The target is a PORR domain-containing protein from Arundo donax, possibly a single domain of it.

Target sequence: MFKAALWAVWCMGPDNISAKLDFLKTTFGCSEAEMALVVSKAPQILRISEGKLSRTVKYLTVELGLKPQYIAYRPALLSYSMQRRLMPRHYVIKVLKAKGLVKEDIDFYNVVCSTEKRFKVKFLDRYKESVPGLADSYVTACSGQMPHEIQL

Starting minibinder: SNYEDILLLMAVLLIILKKSPNPRMKELYEILKRKYKKFVKAYFNGDDDDVDEELVEQVESFLAKVLVVLHDDDDDDDDD

Modelled complex:
């Protein structure tokens, strides 16, 4: 409903929005014009707490080795669940890379943005015989548990 | 929601445009500010089911123009 949307944005207030813009500008090292573009691609990131944004950015940069500019161009990455989407799909790609089944330069954004059905077909079903138990490990990872049944 | 996304982008662009000393940006700020006031007025005076979808579409189109102008101004400054 439009009224509920206006109320939600109005309750954030200009100071809160400005503070979050400053946080994002510092995080990505970008200009005001670049921040306008980032927000236009994924306005929903303004509704995510700074704590959660910080944790997700740290995971993407430290664990995945993604550059801040890569993330700024693809800001929807910050809106995905770390436990149910980012970490489980990263695990699957790590296993497949370790076995030489996918390219080292595979684009992680495309992996994350795939629907659950498309991801399962492309990365689990395709390699069912090559990596037995990978689908079960993926389901385990999505539940927040450590998948340690697959030998690298 | 789509409405929250539009309103968040409007708020961001108002903040950015207000800071700029560029007369072209100041003109865009005043236009966007008037459009924002229309949404606020509609909130206090209207039924939820009576939202002006034509105004929403006009705003979406205008936001796209502002983004283009911001991008072109940033590139021109870098070249000069």
């Amino acid at each position: 409903m439009f009224k509920a949307a206006l109320w939600a944005v109005w309750c954030m207030g200009p100071d809160n929005i400005s503070a979050k813009l400053d946080f994002l500008k510092t995080t990505f090292g970008c200009s005001e014009a670049e921040m306008a573009l980032v927000v236009s691609k994924a306005p929903q990131i303004l509704r995510i707490s700074e704590g959660k944004l910080s944790r997700t950015v740290k995971y993407l940069t430290v664990e995945l080795g993604l550059k801040p500019q890569y993330i700024a161009y693809r800001p929807a990455l910050l809106s995905y669940s770390m436990q149910r989407r980012l970490m489980p799909r990263h695990y699957v790609i790590k296993v497949l890379k370790a076995k030489g089944l996918v390219k080292e330069d595979i684009d992680f954004y495309n992996v994350v943005c795939s629907t659950e059905k498309r991801f399962k077909v492309k990365f689990l079903d395709r390699y069912k015989e090559s990596v037995p138990g990978l689908a079960d490990s993926y389901v385990t990872a999505c539940s927040g548990q450590m998948p340690h049944e697959i030998q690298l | 929601s789509n409405y929250e996304d539009i309103l968040l982008l409007m708020a961001v662009l108002l903040i950015i445009l207000k800071k700029s000393p560029n007369p072209r940006m100041k003109e865009l700020y005043e236009i966007l500010k008037r459009k924002y006031k229309k949404f606020v007025k509609a909130y206090f005076n209207g039924d939820d089911d009576d939202v002006d979808e034509e105004l929403v579409e006009q705003v979406e189109s205008f936001l796209a123009k502002v983004l283009v102008v911001l991008h072109d101004d940033d590139d021109d400054d870098d070249d000069d």

All structures and binding outcomes described here are computed predictions, not measurements.

## Round 1

The first replacements in the binder are Tyr3Gln, Asp5Ser and Tyr43Arg. In the starting design, which serves as the template, Tyr3 touches target Met1 and Phe2, Asp5 forms a salt bridge with target Arg47, and Tyr43 meets target Lys3 and Leu6. The variant is predicted to bind far less tightly. It has no reliable placement, perhaps because two aromatic rings and a charge pair disappear together.

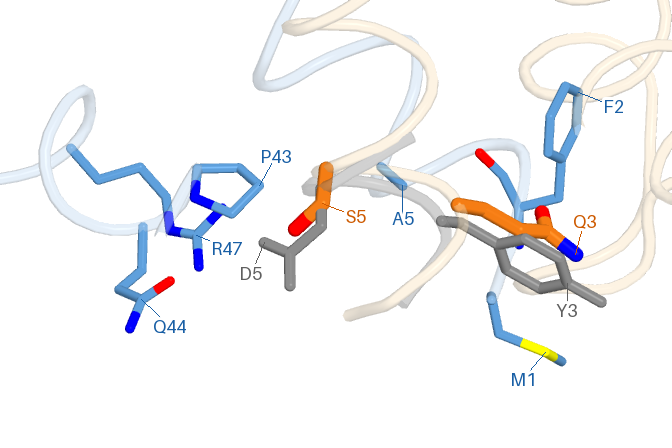
Asp5Ser and Tyr3Gln near target Met1, Phe2 and Arg47, overlaid on the template's pose, with old side chains gray, new ones orange and target residues blue. Each close-up shows one of several predicted models, with close polar atoms joined by dashes; the text follows the consensus of the predictions, so the two can differ.

## Round 2

Ile15Met, Gly46Tyr and Asp48Glu alter a helix contact with target Ile17, Ser18 and Leu21, a loop glycine grazing target Lys3, and a hydrogen bond to that lysine's backbone. Next to the template, predicted binding is much worse. The pose is uncertain, but larger side chains may crowd the loop.

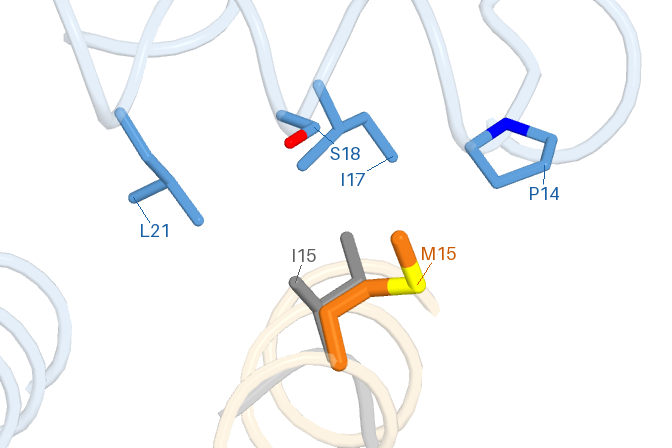
Ile15Met near target Ile17, Ser18 and Leu21, overlaid on the template's pose.

## Round 3

Glu4Met, Asp5Glu and Lys19Tyr change both acidic partners of target Arg47 and the lysine paired with target Glu32. The modelled effect on binding is a large reduction. No dependable pose emerges, and retaining an acid at binder position 5 evidently cannot offset the other changes.

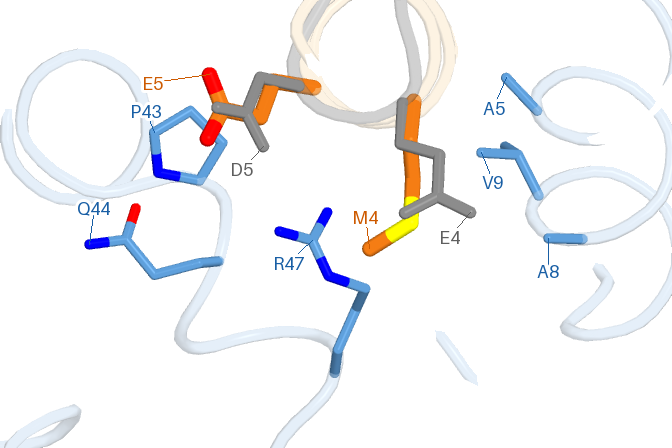
Glu4Met and Asp5Glu near target Ala5, Pro43 and Arg47, overlaid on the template's pose.

## Round 4

The next replacements are Leu9Phe, Asp47Leu and Leu70Phe. Binder Leu9 rests against target Ser40, Asp47 has no lasting contact, and Leu70 brushes target Ala33 and Ala36. This variant is expected to bind far worse. Its position is unresolved, possibly because rings fit poorly against these small target residues.

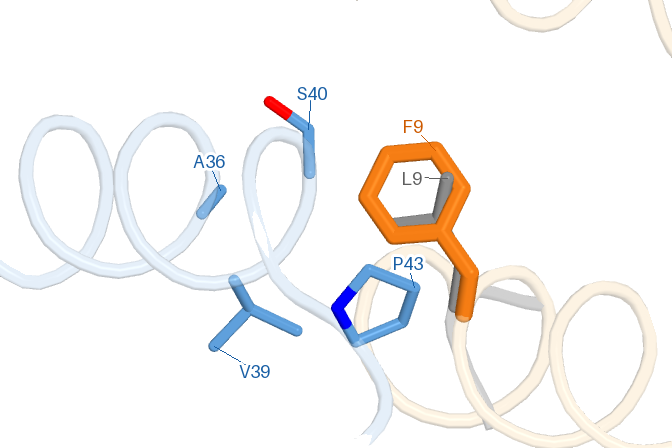
Leu9Phe beside target Val39, Ser40 and Pro43.

## Round 5

Val12Phe, Asp48Phe and Asp74Phe put rings where the binder meets target Leu21 and Val39, Lys3, and Ala33, respectively. Predicted affinity falls sharply. Without a trustworthy pose, crowding at position 12 and loss of the loop's hydrogen bond remain conjectures.

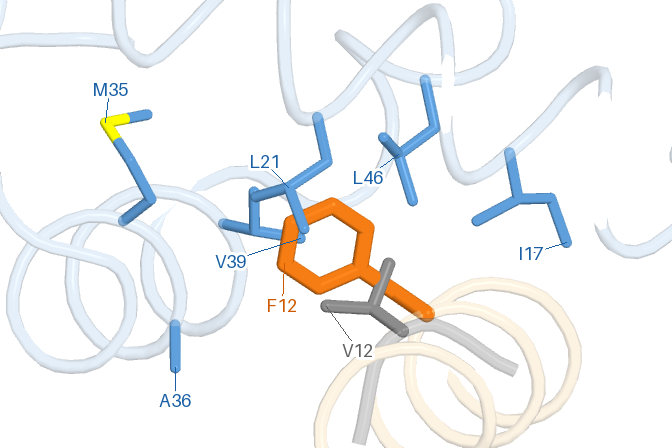
Val12Phe among target Leu21, Val39 and Leu46.

## Round 6

Glu4Asn and Asp5His replace the acids at target Arg47, while Leu8Lys replaces a leucine lying against target Val9, Met12, Leu46 and Arg47. Given these changes, much weaker binding is expected. The binder finds no convincing position, plausibly because a positive charge enters a greasy patch beside an arginine stripped of its partners.

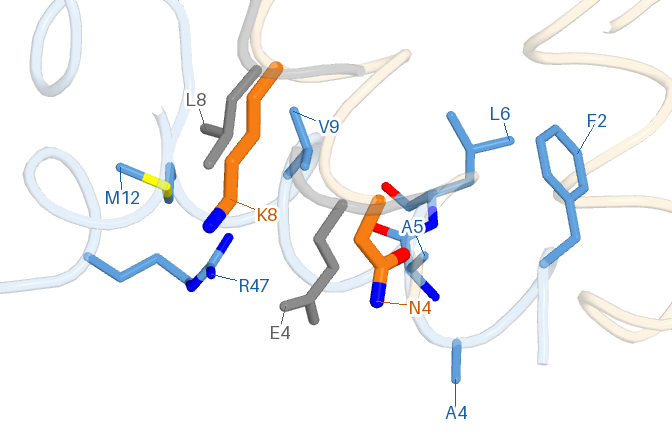
Leu8Lys and Glu4Asn near target Val9, Met12 and Arg47, overlaid on the template's pose.

## Round 7

Asp5Ile, Val12Met and Lys19Arg change the binder's contacts with target Pro43 and Arg47, Leu21 and Val39, and Glu32, respectively. The prediction is for far looser binding, and the pose is undefined. Arginine preserves the charge at position 19, so the lost acid and the longer residue 12 seem likelier causes.

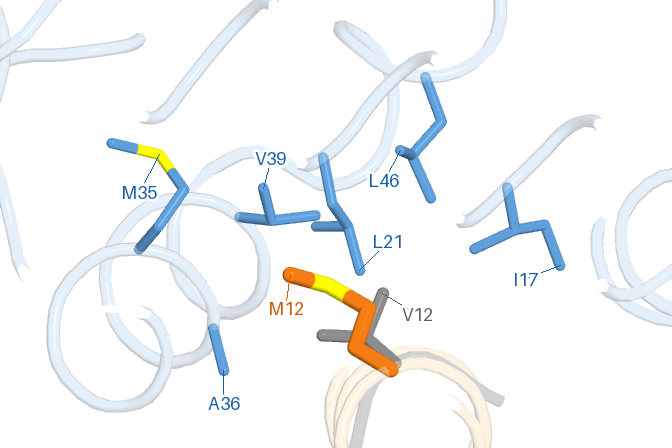
Val12Met among target Leu21, Met35 and Val39.

## Round 8

Lys19Leu removes the charge paired with target Glu32, while Asp48Glu and Asp74Glu lengthen the acids beside target Lys3 and Ala33. Compared with the template, the variant is predicted to bind much worse. No secure placement results, which could reflect the missing salt bridge or the altered reach of either acid.

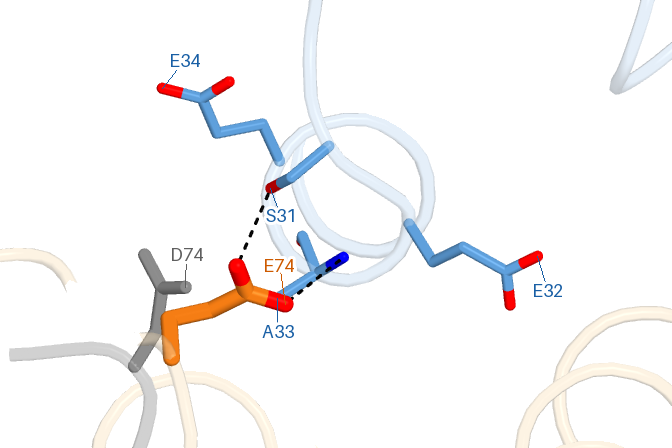
Asp74Glu beside target Ser31, Ala33 and Glu34.

## Round 9

This round combines Asp5His, Tyr36Asp and Phe39Ala. Binder Asp5 pairs with target Arg47, Tyr36 skims target Leu6 and Trp10, and Phe39 leans on target Phe2. Computed binding is greatly reduced, with no clear pose. Removing two rings from the second helix may weaken both the interface and the binder's fold.

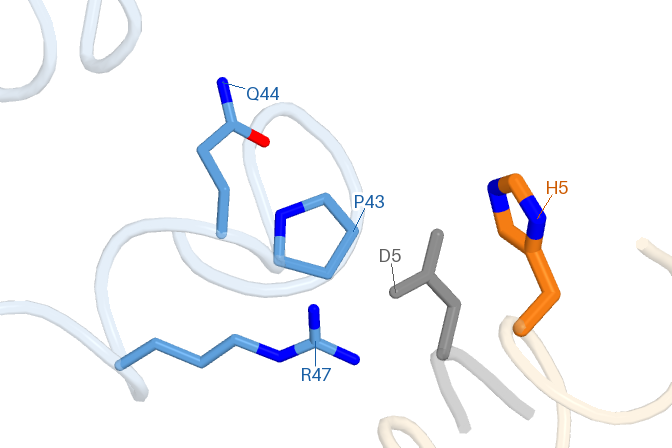
Asp5His beside target Pro43, Gln44 and Arg47.

## Round 10

Leu9Phe, Val12Phe and Asp48Glu enlarge the residues touching target Ser40, Leu21 and Val39, and Lys3, respectively. The variant binds far worse, according to the prediction. Its placement is doubtful, and two new rings a turn apart may hold the first helix off the target.

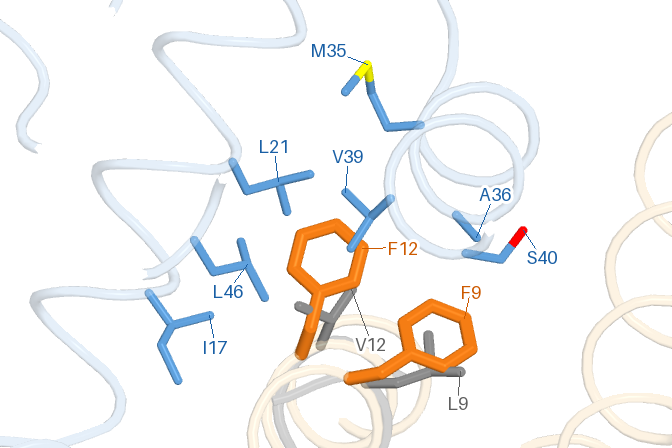
Val12Phe and Leu9Phe facing target Leu21, Val39 and Ser40.

## Round 11

Glu4Val, Asp48Leu and Leu67Ala affect the salt bridge to target Arg47, the hydrogen bond to target Lys3, and the third helix's contact with target Ala36 and Ser40. Modelled affinity drops steeply. No credible complex forms, perhaps because all three helices' positioning suffers when such widely spaced contacts go together.

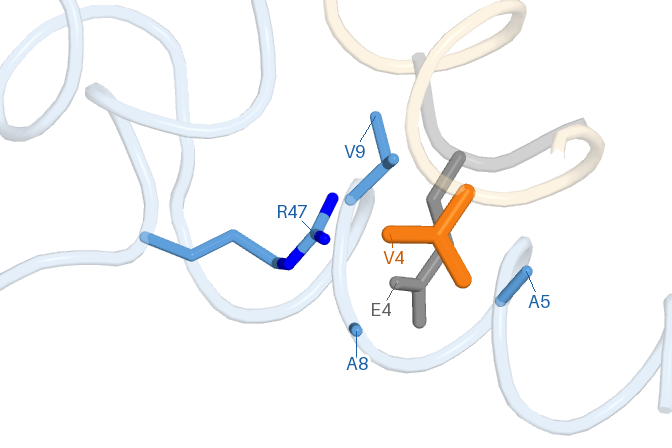
Glu4Val beside target Ala5 and Arg47.

## Round 12

Asp5Ser, Ile15Gln and Leu70Phe change a partner of target Arg47, the isoleucine against target Ile17 and Leu21, and a marginal contact with target Ala33 and Ala36. With these replacements, binding is expected to be greatly diminished. The pose is unsettled, though a polar glutamine would plausibly suit its hydrophobic neighbors poorly.

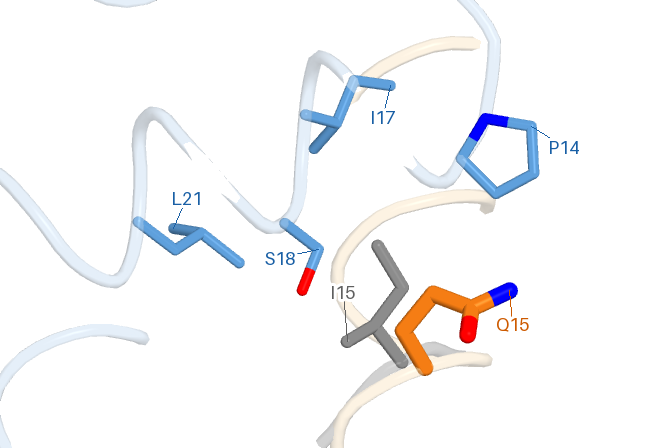
Ile15Gln near target Ile17 and Leu21, overlaid on the template's pose.

## Round 13

Lys19Arg is combined with Phe44Met and His71Val. Binder Lys19 pairs with target Glu32, while Phe44 and His71 make no persistent contact. The variant is predicted to bind more tightly and becomes the template.

Arg19 keeps the bridge to target Glu32, adds one to Asp22 and hydrogen-bonds to Ser18, despite the nearby positive Lys25. Its broad guanidinium group likely suits this cluster of polar partners. Binder Val71 reaches target Leu37 and binder Val40 now touches target Leu6, while Met44 stays clear of the target. No replacement can take sole credit, and Lys19Arg did not rescue round 7.

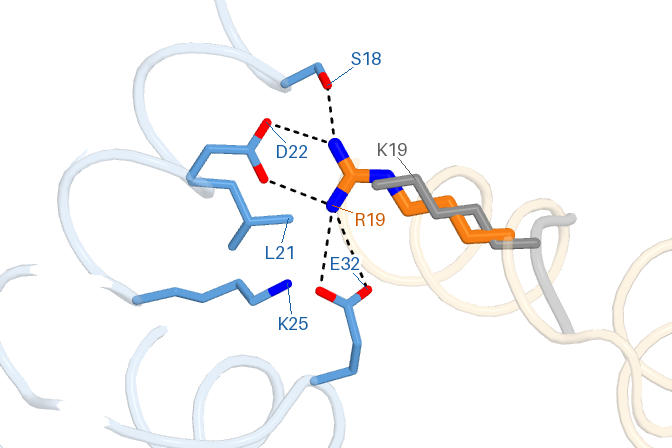
Lys19Arg among target Ser18, Asp22, Lys25 and Glu32.

## Round 14

The replacements are Glu4Leu, Ala11Val and Phe39Gly. Binder Glu4 touches target Ala5 and Ala8 and pairs with Arg47, Ala11 grazes target Ile17, and Phe39 meets target Phe2. Next to the new template, predicted binding is far worse.

Leu4 touches target Val9 and Arg47 without a salt bridge, and Val11 settles against target Ile17. Gly39 and binder Tyr3 both lose target Phe2, and binder Leu7 loses target Ala5 and Leu6. This loosening around the target's N-terminus probably outweighs the gains elsewhere.

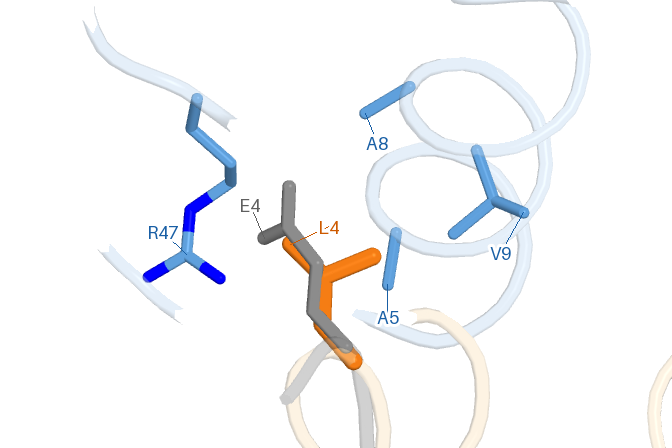
Glu4Leu beside target Ala5, Val9 and Arg47.

## Round 15

Leu7Arg, Ile15Leu and Arg19Asn alter the contacts with target Ala5, Leu6 and Val9, with Ile17 and Ser18, and with Ser18, Asp22 and Glu32, respectively. The computed effect is a large loss of binding, with no reliable pose. Arginine probably fits the nonpolar patch badly, and asparagine cannot form salt bridges.

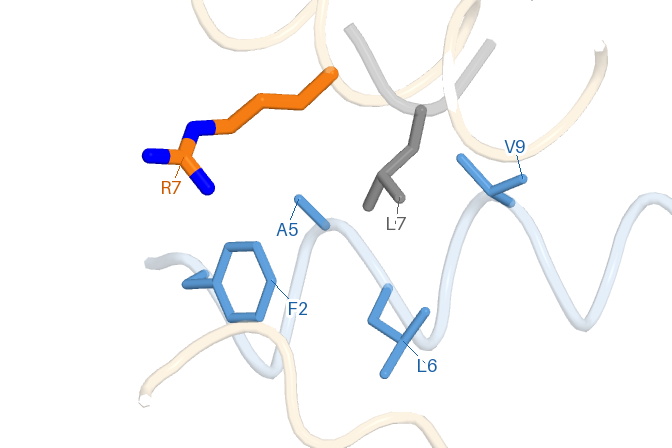
Leu7Arg near target Ala5, Leu6 and Val9, overlaid on the template's pose.

## Round 16

Ala11Arg, Tyr43Phe and Ala64Arg come next. Binder Ala11 only just reaches target Ile17, Tyr43 touches target Phe2, Lys3 and Leu6, and Ala64 has no regular contact. The variant binds better in the prediction and is carried forward as the template.

Arg11 lies against target Val9 and Ile17, presumably using its long aliphatic stem. Phe43 retains only target Phe2, but binder Met44 picks up target Leu6, and binder Asp48 adds contact with target Met1 and a hydrogen bond to the Phe2 backbone. Removing the hydroxyl may let the loop sit closer. Arg64 gains no steady contact, and the individual contributions remain unknown.

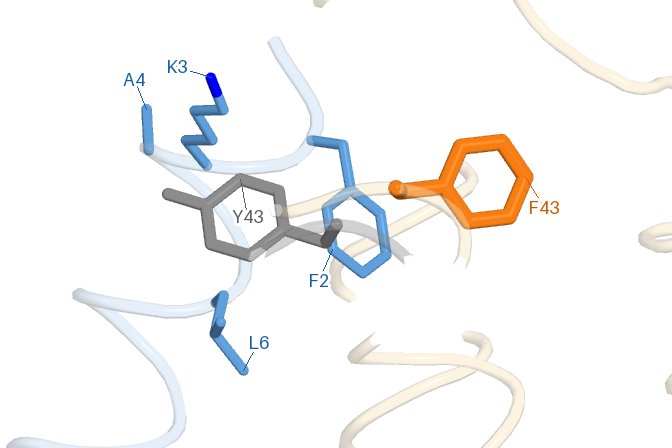
Tyr43Phe beside target Phe2, Lys3 and Leu6.

## Round 17

Leu13Trp, Phe43Arg and Asp48Gly change a faint contact with target Ala36, the ring against target Phe2, and the aspartate hydrogen-bonded to the backbone of target Met1, Phe2 and Lys3. Predicted affinity worsens greatly.

Trp13 reaches target Ala36 and Ser40, while binder Leu67 loses that serine. Arg43 still touches target Phe2, but Gly48 holds nothing. Releasing the target's N-terminal backbone is a likely cost.

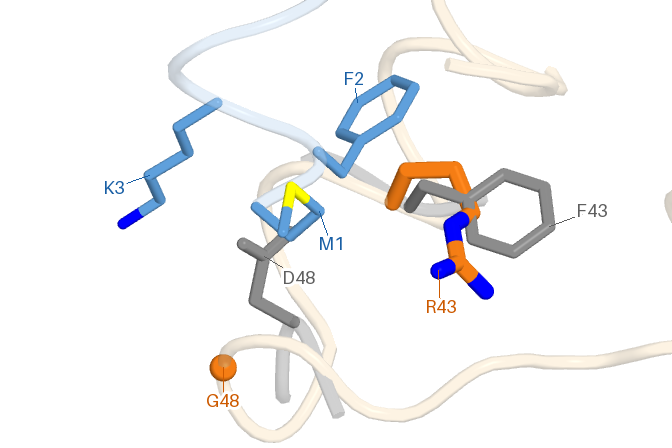
Asp48Gly and Phe43Arg beside target Met1, Phe2 and Lys3.

## Round 18

Glu4Met, Ile15Leu and Phe43Tyr replace a partner of target Arg47, the isoleucine against target Ile17, Ser18 and Leu21, and the ring on target Phe2. Given these replacements, diminished binding is expected, and the template stands.

Met4 still touches target Ala5 and Arg47, but neither it nor binder Asp5 forms a salt bridge. Leu15 loses target Leu21. Tyr43 keeps target Phe2, while binder Asp48 gives up the contacts added in round 16, consistent with the hydroxyl displacing the loop. New contacts with target Trp7, Trp10 and Leu46 apparently do not compensate.

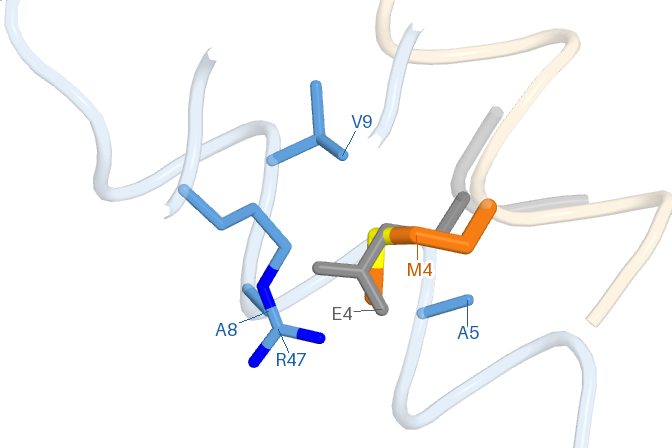
Glu4Met beside target Ala5 and Arg47.

## What the predictions favor

The best design is that of round 16, carrying Ala11Arg, Lys19Arg, Tyr43Phe, Phe44Met, Ala64Arg and His71Val. It has a confidently modelled interface and is predicted to bind far better than the starting design.

Final minibinder: SNYEDILLLMRVLLIILKRSPNPRMKELYEILKRKYKKFVKAFMNGDDDDVDEELVEQVESFLRKVLVVLVDDDDDDDDD

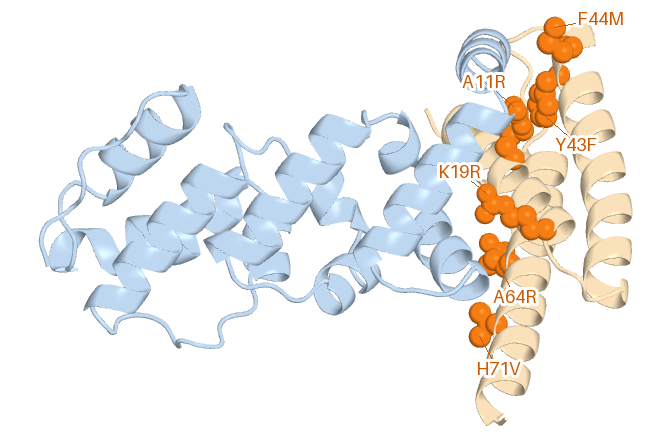
The final complex, with the target pale blue, the binder pale orange and side chains that differ from the start as orange spheres.

Because replacements always came in groups, preferences at single positions are inferences. The predictions favor a first helix with aliphatic residues at binder positions 7, 8, 9, 12 and 15, covering a target surface that includes Leu6, Val9, Ile17, Leu21 and Val39. Charges flank this strip: Glu4 and Asp5 for target Arg47, and Arg19 for target Asp22 and Glu32. Arg11 lends its long side chain to the strip's edge.

Aromatic residues at binder positions 3, 39 and 43 surround target Phe2, and Asp48 holds the neighboring backbone. Binder Val40 and Met44 cover target Leu6, while Leu67 and Val71 provide nonpolar contacts with target Ala36 and Leu37. The predictions disfavor added bulk at positions 9 and 12, charged or polar residues at 7, 8 and 15, loss of the ring at 39, and replacement of the acids at 4, 5 and 48.